A leucine in a glycine-rich loop is the most distinctive residue of this site on the large ribosomal subunit protein eL18 from a Nitrososphaeria archaeon. It offers a hydrophobic handle between a run of glycines and an aspartate, with a short helix carrying charged and nonpolar side chains nearby. The binder is a helical miniprotein of 92 residues.

Target sequence: MKKKSENPVLKETIEALKKVAEGRNEAFWSSVLEKLSSPRSRMSVVNVGKISRLTKENDLVLVPGKLLGGGLIDHPVKVGALSASRSAVEKITAVGGSVMSLTDLAKQNPRGSGIIVMGG

Starting binder sequence: MSDARLSPEERRLFRKLLRHRPARRQMRRLVREGKPEQLFIYMQLALREVAQENYGPDAEVSEEEARRIAERFEELVRRYGGEEEEEEEEEE

Predicted complex (target, then binder):
């Protein structure tokens, strides 16, 4: 018996990003699509503390894998992630940032300009 | 004054929290900006992180403990904030 994908969020995300890649900034979002095709990239973990160390106020961050809540952050960032823990969302929101789906990040930034990719 | 005495456990947590540079910077910013509700919310998250680092993943910090520690922090910033805002870099 062969295991099937049980991740409808991933499927919806890939479909949405394909539409963005066809329109503008195809290189950036095509690169993100390649990362989402890799289980290794989807399994990668980025903690809030790493984001804190590597970003400045109001940076845009993309996590093709898992955003987890380890560590603390002291400035607002906008993070698009494949998945995010409640703790990560709480910590980022507490400093004025936001966490969103990769689909929402792509809609807000179809060109991919200035997005810092972490993990994957 | 509402200078609540911190328990030994609360003082230990507070000292560990103060070593956490990102937390210290954000908490000082929130006090200077006059945002006590945001300070209290942030303090709850930061103390939980420190408690879990030191006592395990199920460690908790009560709302009242966080409030007492936040009030203590606000007092310290008001007394000493101007002289300890500069960066410290170790010379090695």
């Amino acid at each position: 018996m062969k295991k099937k994908s049980e991740n409808p969020v991933l499927k919806e995300t890939i479909e949405a990003l394909k539409k963005v890649a066809e329109g503008r900034n195809e290189a950036f979002w095509s690169s993100v699509l390649e990362k989402l095709s890799s289980p290794r990239s989807r399994m990668s973990v980025v903690n809030v503390g790493k984001i804190s160390r590597l970003t400045k106020e109001n940076d845009l961050v993309l996590v093709p894998g898992k955003l987890l809540g380890g560590g603390l952050i002291d400035h607002p960032v906008k993070v698009g992630a494949l998945s995010a823990s409640r703790s990560a969302v709480e910590k980022i929101t507490a400093v004025g940032g936001s966490v969103m789906s990769l689909t929402d990040l792509a809609k807000q930034n179809p060109r991919g300009s200035g997005i810092i990719v972490m993990g994957g | 004054m509402s200078d609540a005495r911190l328990s030994p456990e609360e003082r230990r947590l507070f000292r560990k929290l103060l070593r956490h540079r990102p937390a210290r910077r954000q908490m000082r910013r929130l006090v200077r900006e006059g945002k006590p509700e945001q300070l209290f919310i942030y303090m709850q998250l930061a103390l939980r992180e420190v408690a879990q680092e030191n006592y395990g993943p199920d460690a908790e910090v009560s709302e009242e403990e966080a409030r007492r520690i936040a009030e203590r922090f606000e007092e310290l910033v008001r007394r000493y904030g101007g002289e300890e805002e500069e960066e410290e870099e170790e010379e090695e």

All structures and outcomes here come from computational prediction, so real binding may differ.

In the starting design, the target's Leu72 is touched by binder His20, from a loop, and by Ala46 and Glu49, from the third helix. The binder's second helix gathers Pro22, Arg25, Gln26 and Arg29 around target Asp74. Binder Tyr42 reaches the backbone of target Ile73, while Leu45 and Arg48 face the target helix bearing Glu90 and Lys91. Each variant is built on the current lead, initially this design, and compared with it.

## Variant 1: positions 22, 48 and 49

Mutating binder proline 22 to arginine, arginine 48 to tyrosine and glutamate 49 to glutamine is computed to be strongly unfavorable. In the current lead, Pro22 rests against target Asp74, Arg48 forms a salt bridge with target Glu90, and Glu49 forms one with target Lys91. The variant has no reliably predicted binding mode, so its contacts cannot be read. Removing the binder's charges from both bridges may be costly, but the bulky arginine at 22 could also be responsible.

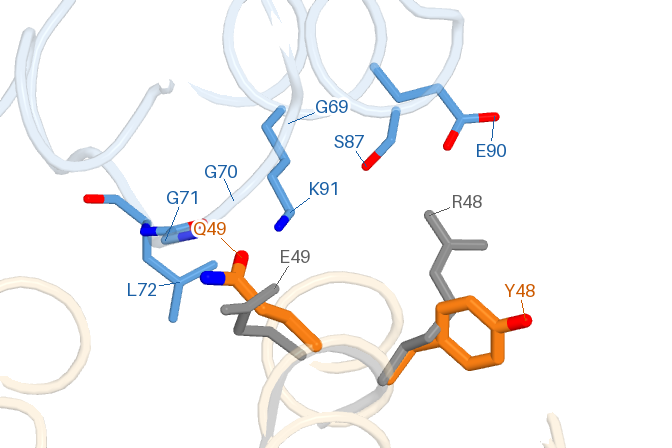
Glutamate 49 to glutamine and arginine 48 to tyrosine, overlaid on the earlier pose near target Gly71, Leu72, Glu90 and Lys91, with old side chains gray, new ones orange and target residues blue. Dashes in these pictures mark polar contacts in a single prediction; the text goes by what most predictions agree on, which may be fewer bonds.

## Variant 2: positions 22, 42, 45 and 49

With proline 22 to glycine, tyrosine 42 to phenylalanine, leucine 45 to arginine and glutamate 49 to glutamine, the design is expected to be a much weaker binder. Tyr42 ordinarily hydrogen bonds to the backbone of target Ile73, which phenylalanine, lacking the hydroxyl, cannot do. Leu45 lies against target Glu90 and Lys91. The prediction settles on no clear complex, and the damage cannot be divided among the four mutations.

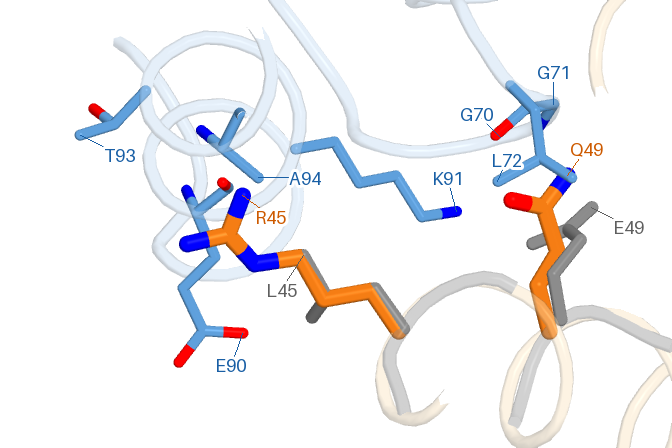
Glutamate 49 to glutamine and leucine 45 to arginine, superimposed on the earlier pose beside target Leu72, Glu90, Lys91 and Ala94.

## Variant 3: position 45

Leucine 45 to arginine, made alone, is computed to be highly unfavorable. Leucine's neighbors on the target, Glu90 and Lys91, are charged at their tips, but their carbon stems can support hydrophobic packing. Arginine might seem a good partner for the glutamate, yet no dependable bound structure emerges. The likely reading is that this spot suits a compact nonpolar group, and this mutation could by itself account for variant 2.

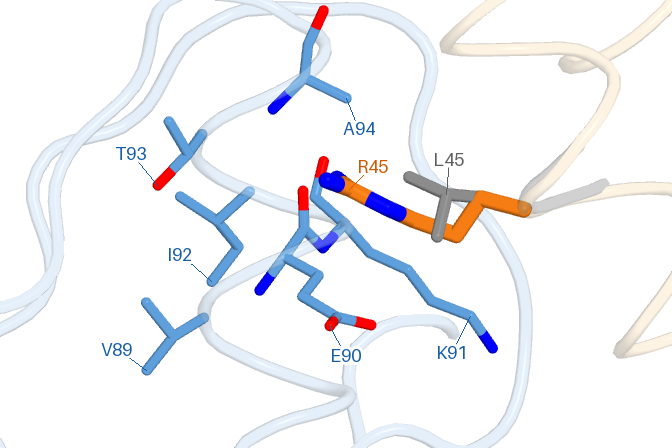
Leucine 45 to arginine, placed on the earlier pose among target Glu90, Lys91, Thr93 and Ala94.

## Variant 4: positions 22, 26, 70 and 76

A far weaker binder is expected from proline 22 to lysine, glutamine 26 to leucine, alanine 70 to leucine and leucine 76 to tyrosine. In the current lead, Pro22 and Gln26 both meet target Asp74, and Gln26 also touches target Val95. Binder positions 70 and 76, in the fourth helix, make no lasting contact with the target. The variant's placement is uncertain, leaving open whether the interface or the binder's own packing suffers.

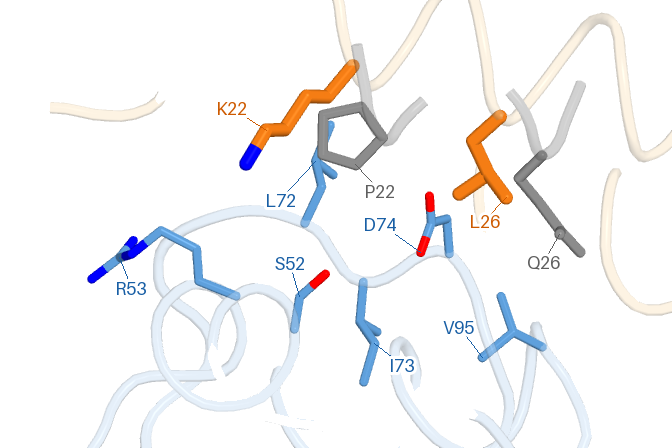
Glutamine 26 to leucine and proline 22 to lysine, with target Leu72, Ile73, Asp74 and Val95.

## Variant 5: position 26

On its own, glutamine 26 to leucine is computed to be very unfavorable. Leucine still touches target Asp74 but loses Val95, and binder Arg29 gives up its hydrogen bond to the Asp74 backbone. A more hydrophobic residue is therefore no guarantee of better packing against a valine. Leucine is shorter than glutamine and forks earlier, which may keep it from spanning the two target residues.

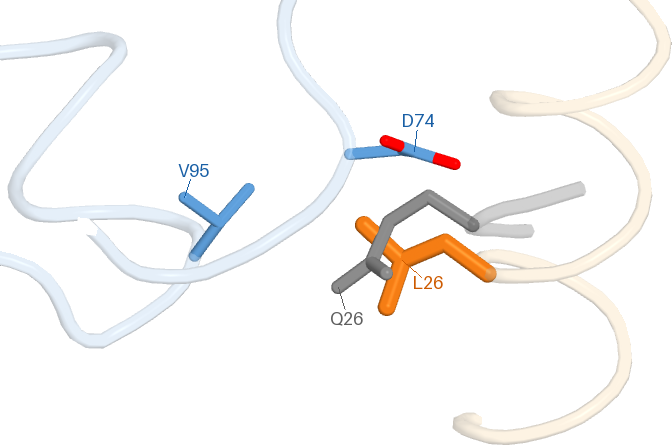
Glutamine 26 to leucine, next to target Asp74 and Val95.

## Variant 6: position 29

Arginine 29 to tyrosine gives a design that is expected to be a stronger binder. The arginine's hydrogen bond to the backbone of target Asp74 disappears, and tyrosine forms no persistent contact in its place. The contacts do not explain the gain, though they suggest that this hydrogen bond is dispensable. The variant becomes the current lead, carrying Tyr29 forward.

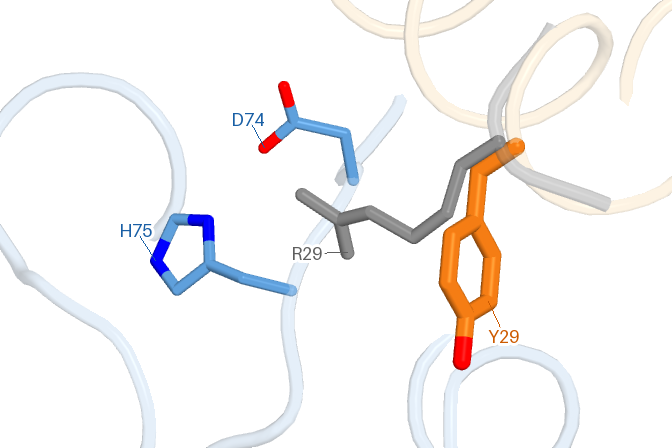
Arginine 29 to tyrosine, shown with target Asp74 and His75.

## Variant 7: positions 23, 45, 46 and 49

Together, alanine 23 to valine, leucine 45 to isoleucine, alanine 46 to arginine and glutamate 49 to glycine are computed to be strongly unfavorable. In the current lead, Ala23 grazes target Leu72, Ala46 sits against it, and Glu49 touches it while hydrogen bonding to the backbone of target Gly71. The variant cannot be placed with confidence. Enlarging both alanines may crowd Leu72, while glycine removes a side chain and tends to loosen a helix, but no single cause is isolated.

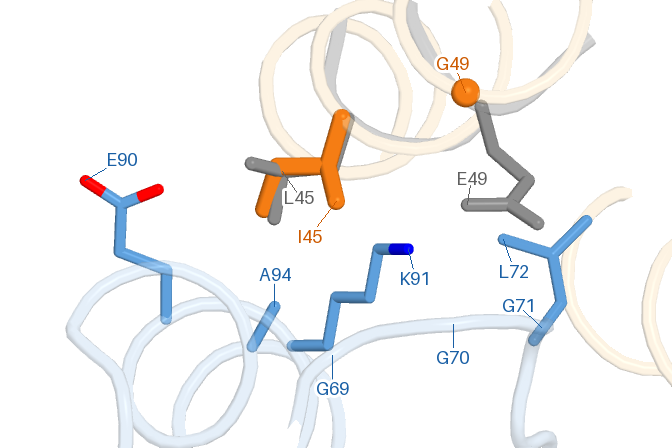
Glutamate 49 to glycine and leucine 45 to isoleucine, overlaid on the earlier pose by target Gly71, Leu72, Glu90 and Lys91.

## Variant 8: positions 26, 42 and 45

The combination of glutamine 26 to serine, tyrosine 42 to phenylalanine and leucine 45 to valine is expected to be a much weaker binder. Gln26 and Tyr42 share target Val95 in the current lead, and Leu45 covers the neighboring part of the same target helix. Each replacement is smaller than the original, and no well-defined complex is predicted. Thinner packing and the loss of the tyrosine's hydrogen bond are both plausible causes.

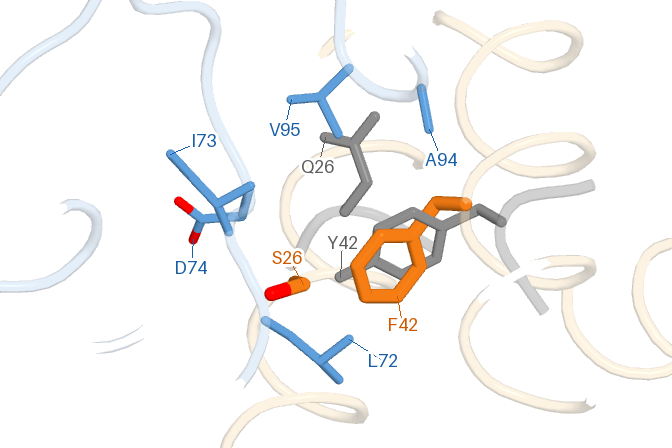
Tyrosine 42 to phenylalanine and glutamine 26 to serine, near target Ile73, Asp74, Ala94 and Val95.

## Variant 9: position 46

Alanine 46 to valine is computed to be sharply unfavorable. The alanine's methyl group lies directly against target Leu72, and with valine the prediction no longer finds a convincing docked arrangement. Valine is only modestly larger, but it branches right beside the backbone. The inference is that the helix approaches Leu72 too closely to admit extra bulk.

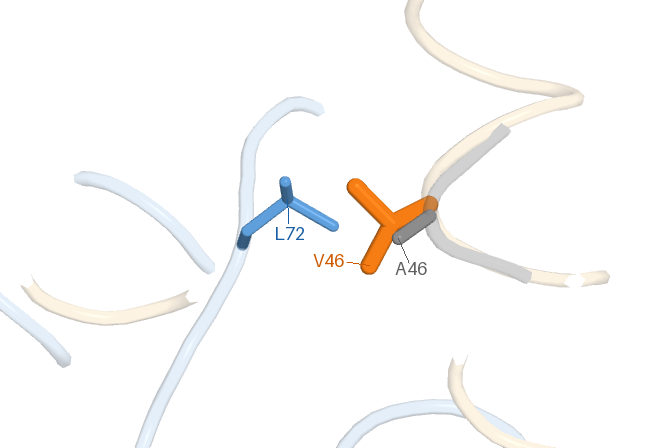
Alanine 46 to valine, superimposed on the earlier pose beside target Leu72.

## Variant 10: position 26

Changing glutamine 26 to methionine yields what is expected to be a far weaker binder. Methionine is unbranched and similar in length to glutamine, and it keeps the contacts with target Asp74 and Val95. It lacks the polar amide, but the contacts offer no clear explanation for so large a drop. The current lead retains Gln26.

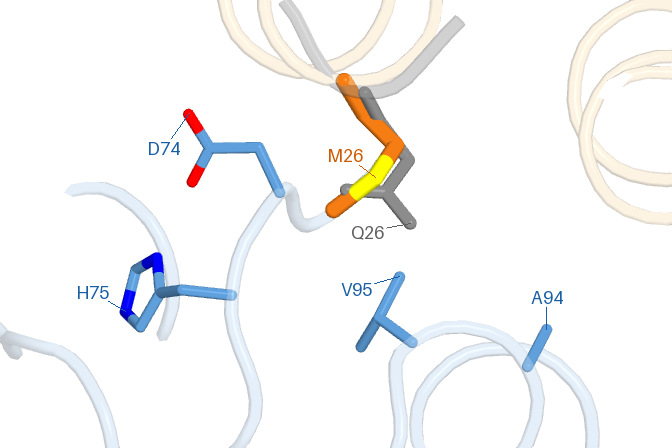
Glutamine 26 to methionine, with target Asp74, His75, Ala94 and Val95.

## Variant 11: position 45

Leucine 45 to serine is computed to be heavily unfavorable. Where leucine fits against target Glu90 and Lys91, the serine variant has no trustworthy position on the target. A small polar residue thus fares as poorly as the long charged one in variant 3. Both results fit a need for nonpolar bulk against the stems of those two side chains.

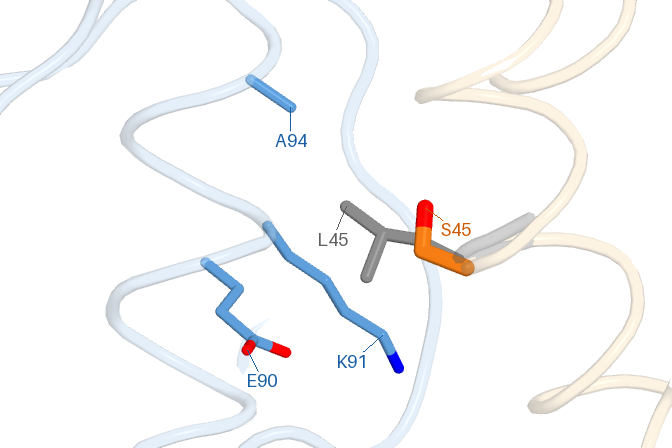
Leucine 45 to serine, placed on the earlier pose near target Glu90, Lys91 and Ala94.

## Variant 12: positions 22, 49, 65 and 85

A stronger binder is expected from proline 22 to valine, glutamate 49 to threonine, glutamate 65 to lysine and glutamate 85 to valine. Val22 touches target Leu72, Ile73 and Asp74, just as proline does in the design it is built on. Thr49 stays against target Gly71 and Leu72, gives up the backbone hydrogen bond to Gly71, and exchanges the salt bridge with target Lys91 for a hydrogen bond. A negative charge at 49 is evidently not required in the model.

Binder positions 65 and 85 make no regular contact with the target, although these mutations also make the binder less acidic. No one change can be credited, and all four pass into the current lead.

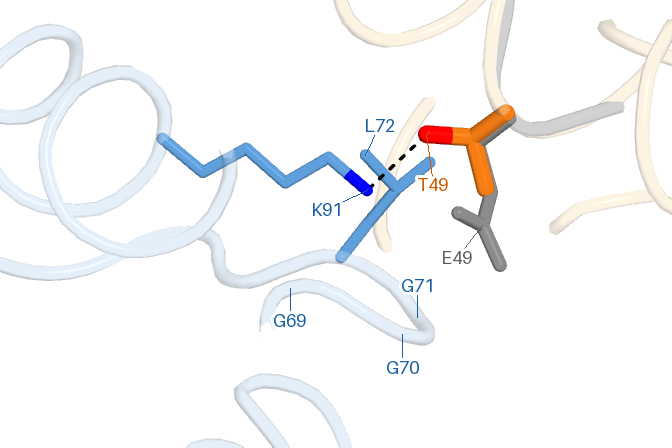
Glutamate 49 to threonine, beside target Gly71, Leu72 and Lys91.

## Variant 13: position 29

Reverting tyrosine 29 to arginine is computed to be roughly neutral. Arginine recovers its hydrogen bond to the backbone of target Asp74, where tyrosine has no stable contact. As in variant 6, that bond brings no evident advantage, perhaps because water competes well for it at the rim of the interface. The current lead keeps Tyr29.

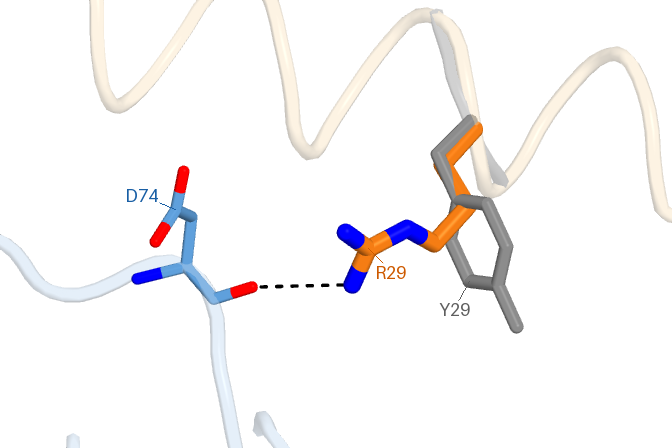
Tyrosine 29 to arginine, next to target Asp74.

## Variant 14: positions 25, 26, 45 and 46

Arginine 25 to glutamate, glutamine 26 to isoleucine, leucine 45 to threonine and alanine 46 to serine are jointly computed to be very unfavorable. Arg25 only brushes target Asp74 in the current lead, but glutamate would bring a like charge near it. Threonine and serine put hydroxyl groups where nonpolar side chains meet the target's helix and Leu72. With the bound geometry unresolved, these remain possible reasons only.

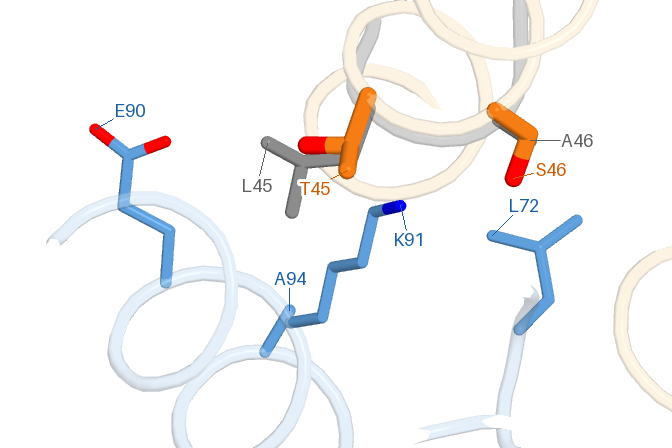
Leucine 45 to threonine and alanine 46 to serine, overlaid on the earlier pose with target Leu72, Glu90, Lys91 and Ala94.

## Variant 15: positions 20, 22 and 26

The variant with histidine 20 to glutamate, valine 22 to alanine and glutamine 26 to methionine is expected to be a weaker binder. Glu20 still touches target Leu72, and Met26 still reaches target Asp74 and Val95. Ala22 keeps Leu72 and Asp74 but no longer meets target Ile73. That reduced coverage of the loop may contribute, although either of the other mutations could too.

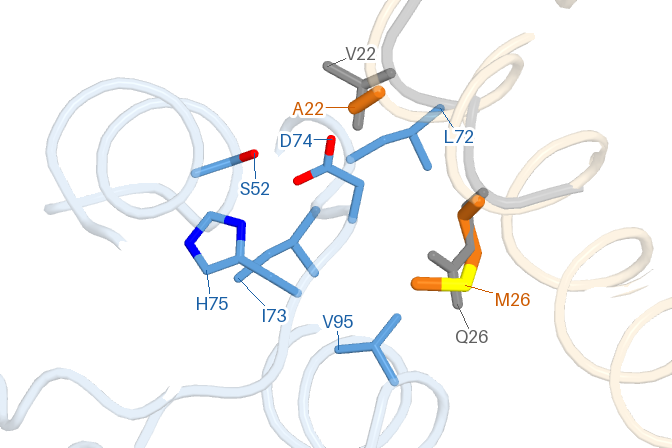
Valine 22 to alanine and glutamine 26 to methionine, near target Leu72, Ile73, Asp74 and Val95.

## Variant 16: positions 22, 45 and 48

Combining valine 22 to serine, leucine 45 to phenylalanine and arginine 48 to lysine is computed to be strongly unfavorable. Serine offers less nonpolar surface to the target loop than valine, and phenylalanine is larger and flatter than the leucine beside target Glu90 and Lys91. Lysine keeps the charge of Arg48 but may not reproduce its pairing with Glu90. No credible complex is predicted to distinguish these possibilities.

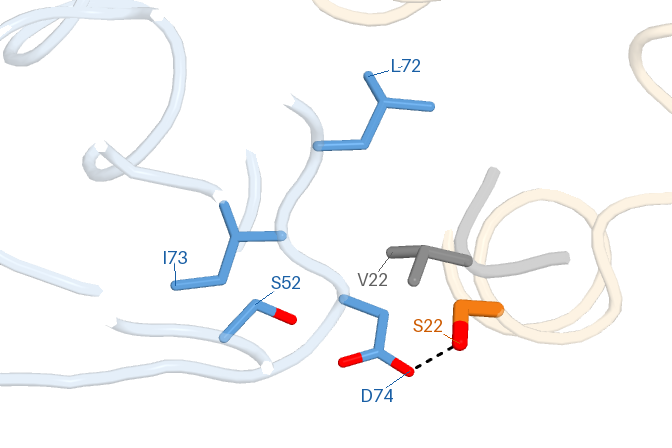
Valine 22 to serine, with target Ser52, Leu72, Ile73 and Asp74.

## Variant 17: positions 26, 29 and 38

Glutamine 26 to methionine, tyrosine 29 to arginine and glutamine 38 to alanine produce a design expected to be a stronger binder. Met26 preserves the contacts with target Asp74 and Val95. Arg29 now forms a salt bridge with target Glu57, in place of the backbone bond it makes in variant 13. Position 38, in the third helix, has no sustained target contact before or after.

Methionine alone is strongly unfavorable in variant 10, on an earlier lead, and arginine alone is neutral in variant 13. Their effects apparently depend on the surrounding sequence, and one possibility is that the accompanying changes let Arg29 turn toward Glu57. All three mutations enter the current lead.

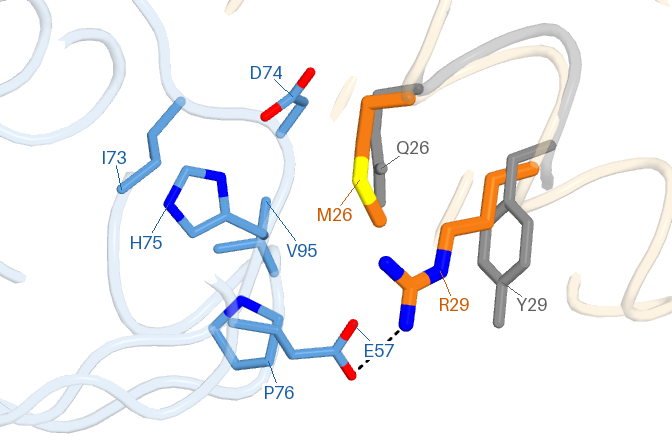
Glutamine 26 to methionine and tyrosine 29 to arginine, among target Glu57, Asp74, His75 and Val95.

## Variant 18: positions 20, 22 and 26

With histidine 20 to asparagine, valine 22 to alanine and methionine 26 to isoleucine, a much weaker binder is expected. Asn20 holds on to target Leu72, Ile26 keeps target Asp74 and Val95, and binder Arg25 gains packing against Asp74. Ala22, however, loses both Leu72 and Ile73. This echoes variant 15 and hints that alanine is too small here, though both variants also change positions 20 and 26.

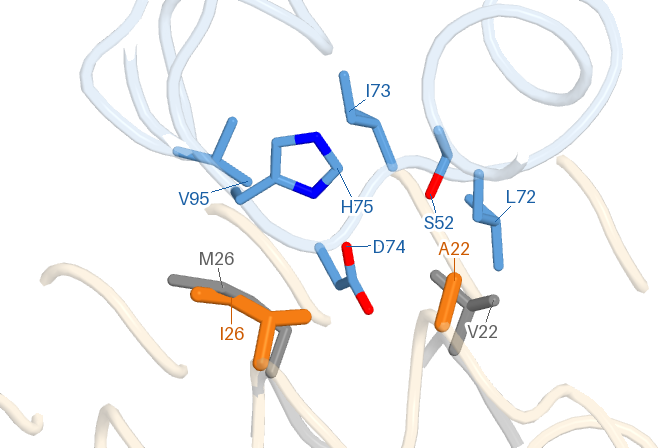
Valine 22 to alanine and methionine 26 to isoleucine, beside target Leu72, Ile73, Asp74 and Val95.

## Variant 19: position 46

Alanine 46 to lysine is computed to be highly unfavorable. The close contact of alanine with target Leu72 gives way to a prediction with no reliable binding mode. Lysine is long and charged, whereas the valine of variant 9 is short and nonpolar. Both are larger than alanine, so lack of room is the simplest shared explanation.

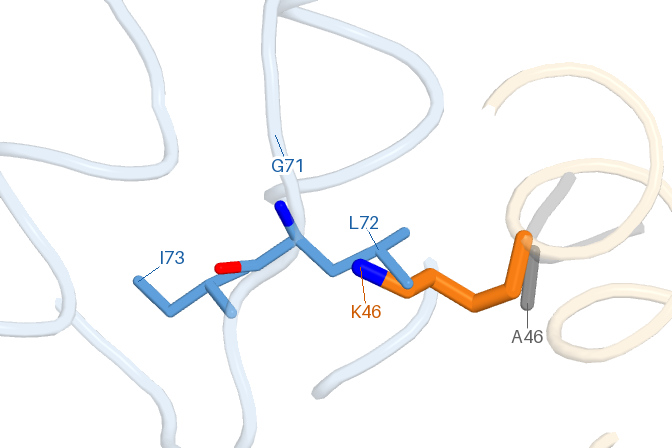
Alanine 46 to lysine, superimposed on the earlier pose near target Gly71, Leu72 and Ile73.

## What the target wants from a binder

The best design overall is variant 17, which is expected to be a much stronger binder than the start and has a confidently predicted interface. It carries Val22, Met26, Ala38, Thr49, Lys65 and Val85, with the original arginine restored at 29.

Final binder sequence: MSDARLSPEERRLFRKLLRHRVARRMMRRLVREGKPEALFIYMQLALRTVAQENYGPDAEVSEEKARRIAERFEELVRRYGGEEVEEEEEEE

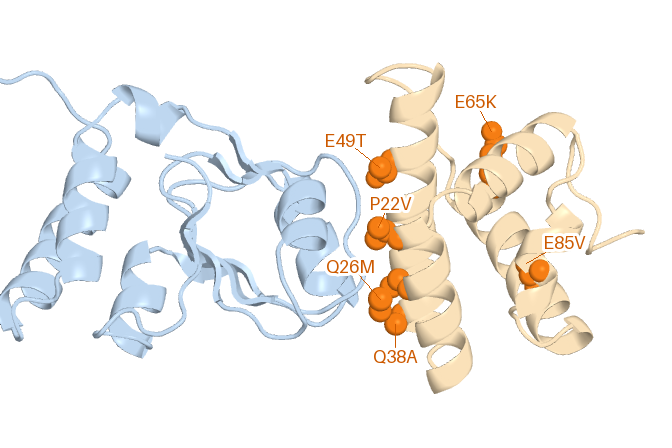
The final complex, with the target pale blue, the binder pale orange and side chains that differ from the start as orange spheres.

The predictions favor a close, largely nonpolar fit around target Leu72, supplied by binder His20, Val22, Ala46 and Thr49. The clearest preferences are a very small residue at 46 and leucine at 45, against the stems of target Glu90 and Lys91. Position 22 appears to suit a compact residue such as valine or proline that covers the loop. At 26, a long unbranched side chain spanning target Asp74 and Val95 is favored, with the choice of glutamine or methionine depending on context.

Polar contacts complete the modelled interface: binder Tyr42 bonds to the Ile73 backbone and Thr49 to Lys91, while Arg25, Arg29 and Arg48 pair with target Asp74, Glu57 and Glu90, respectively. Positions 25, 42 and 48 are changed only in unfavorable combinations, so keeping them is prudent although their individual worth is unknown. The predictions argue against added bulk at 46, polar or charged replacements at 45, leucine at 26 and, more tentatively, shrinking the side chain at 22.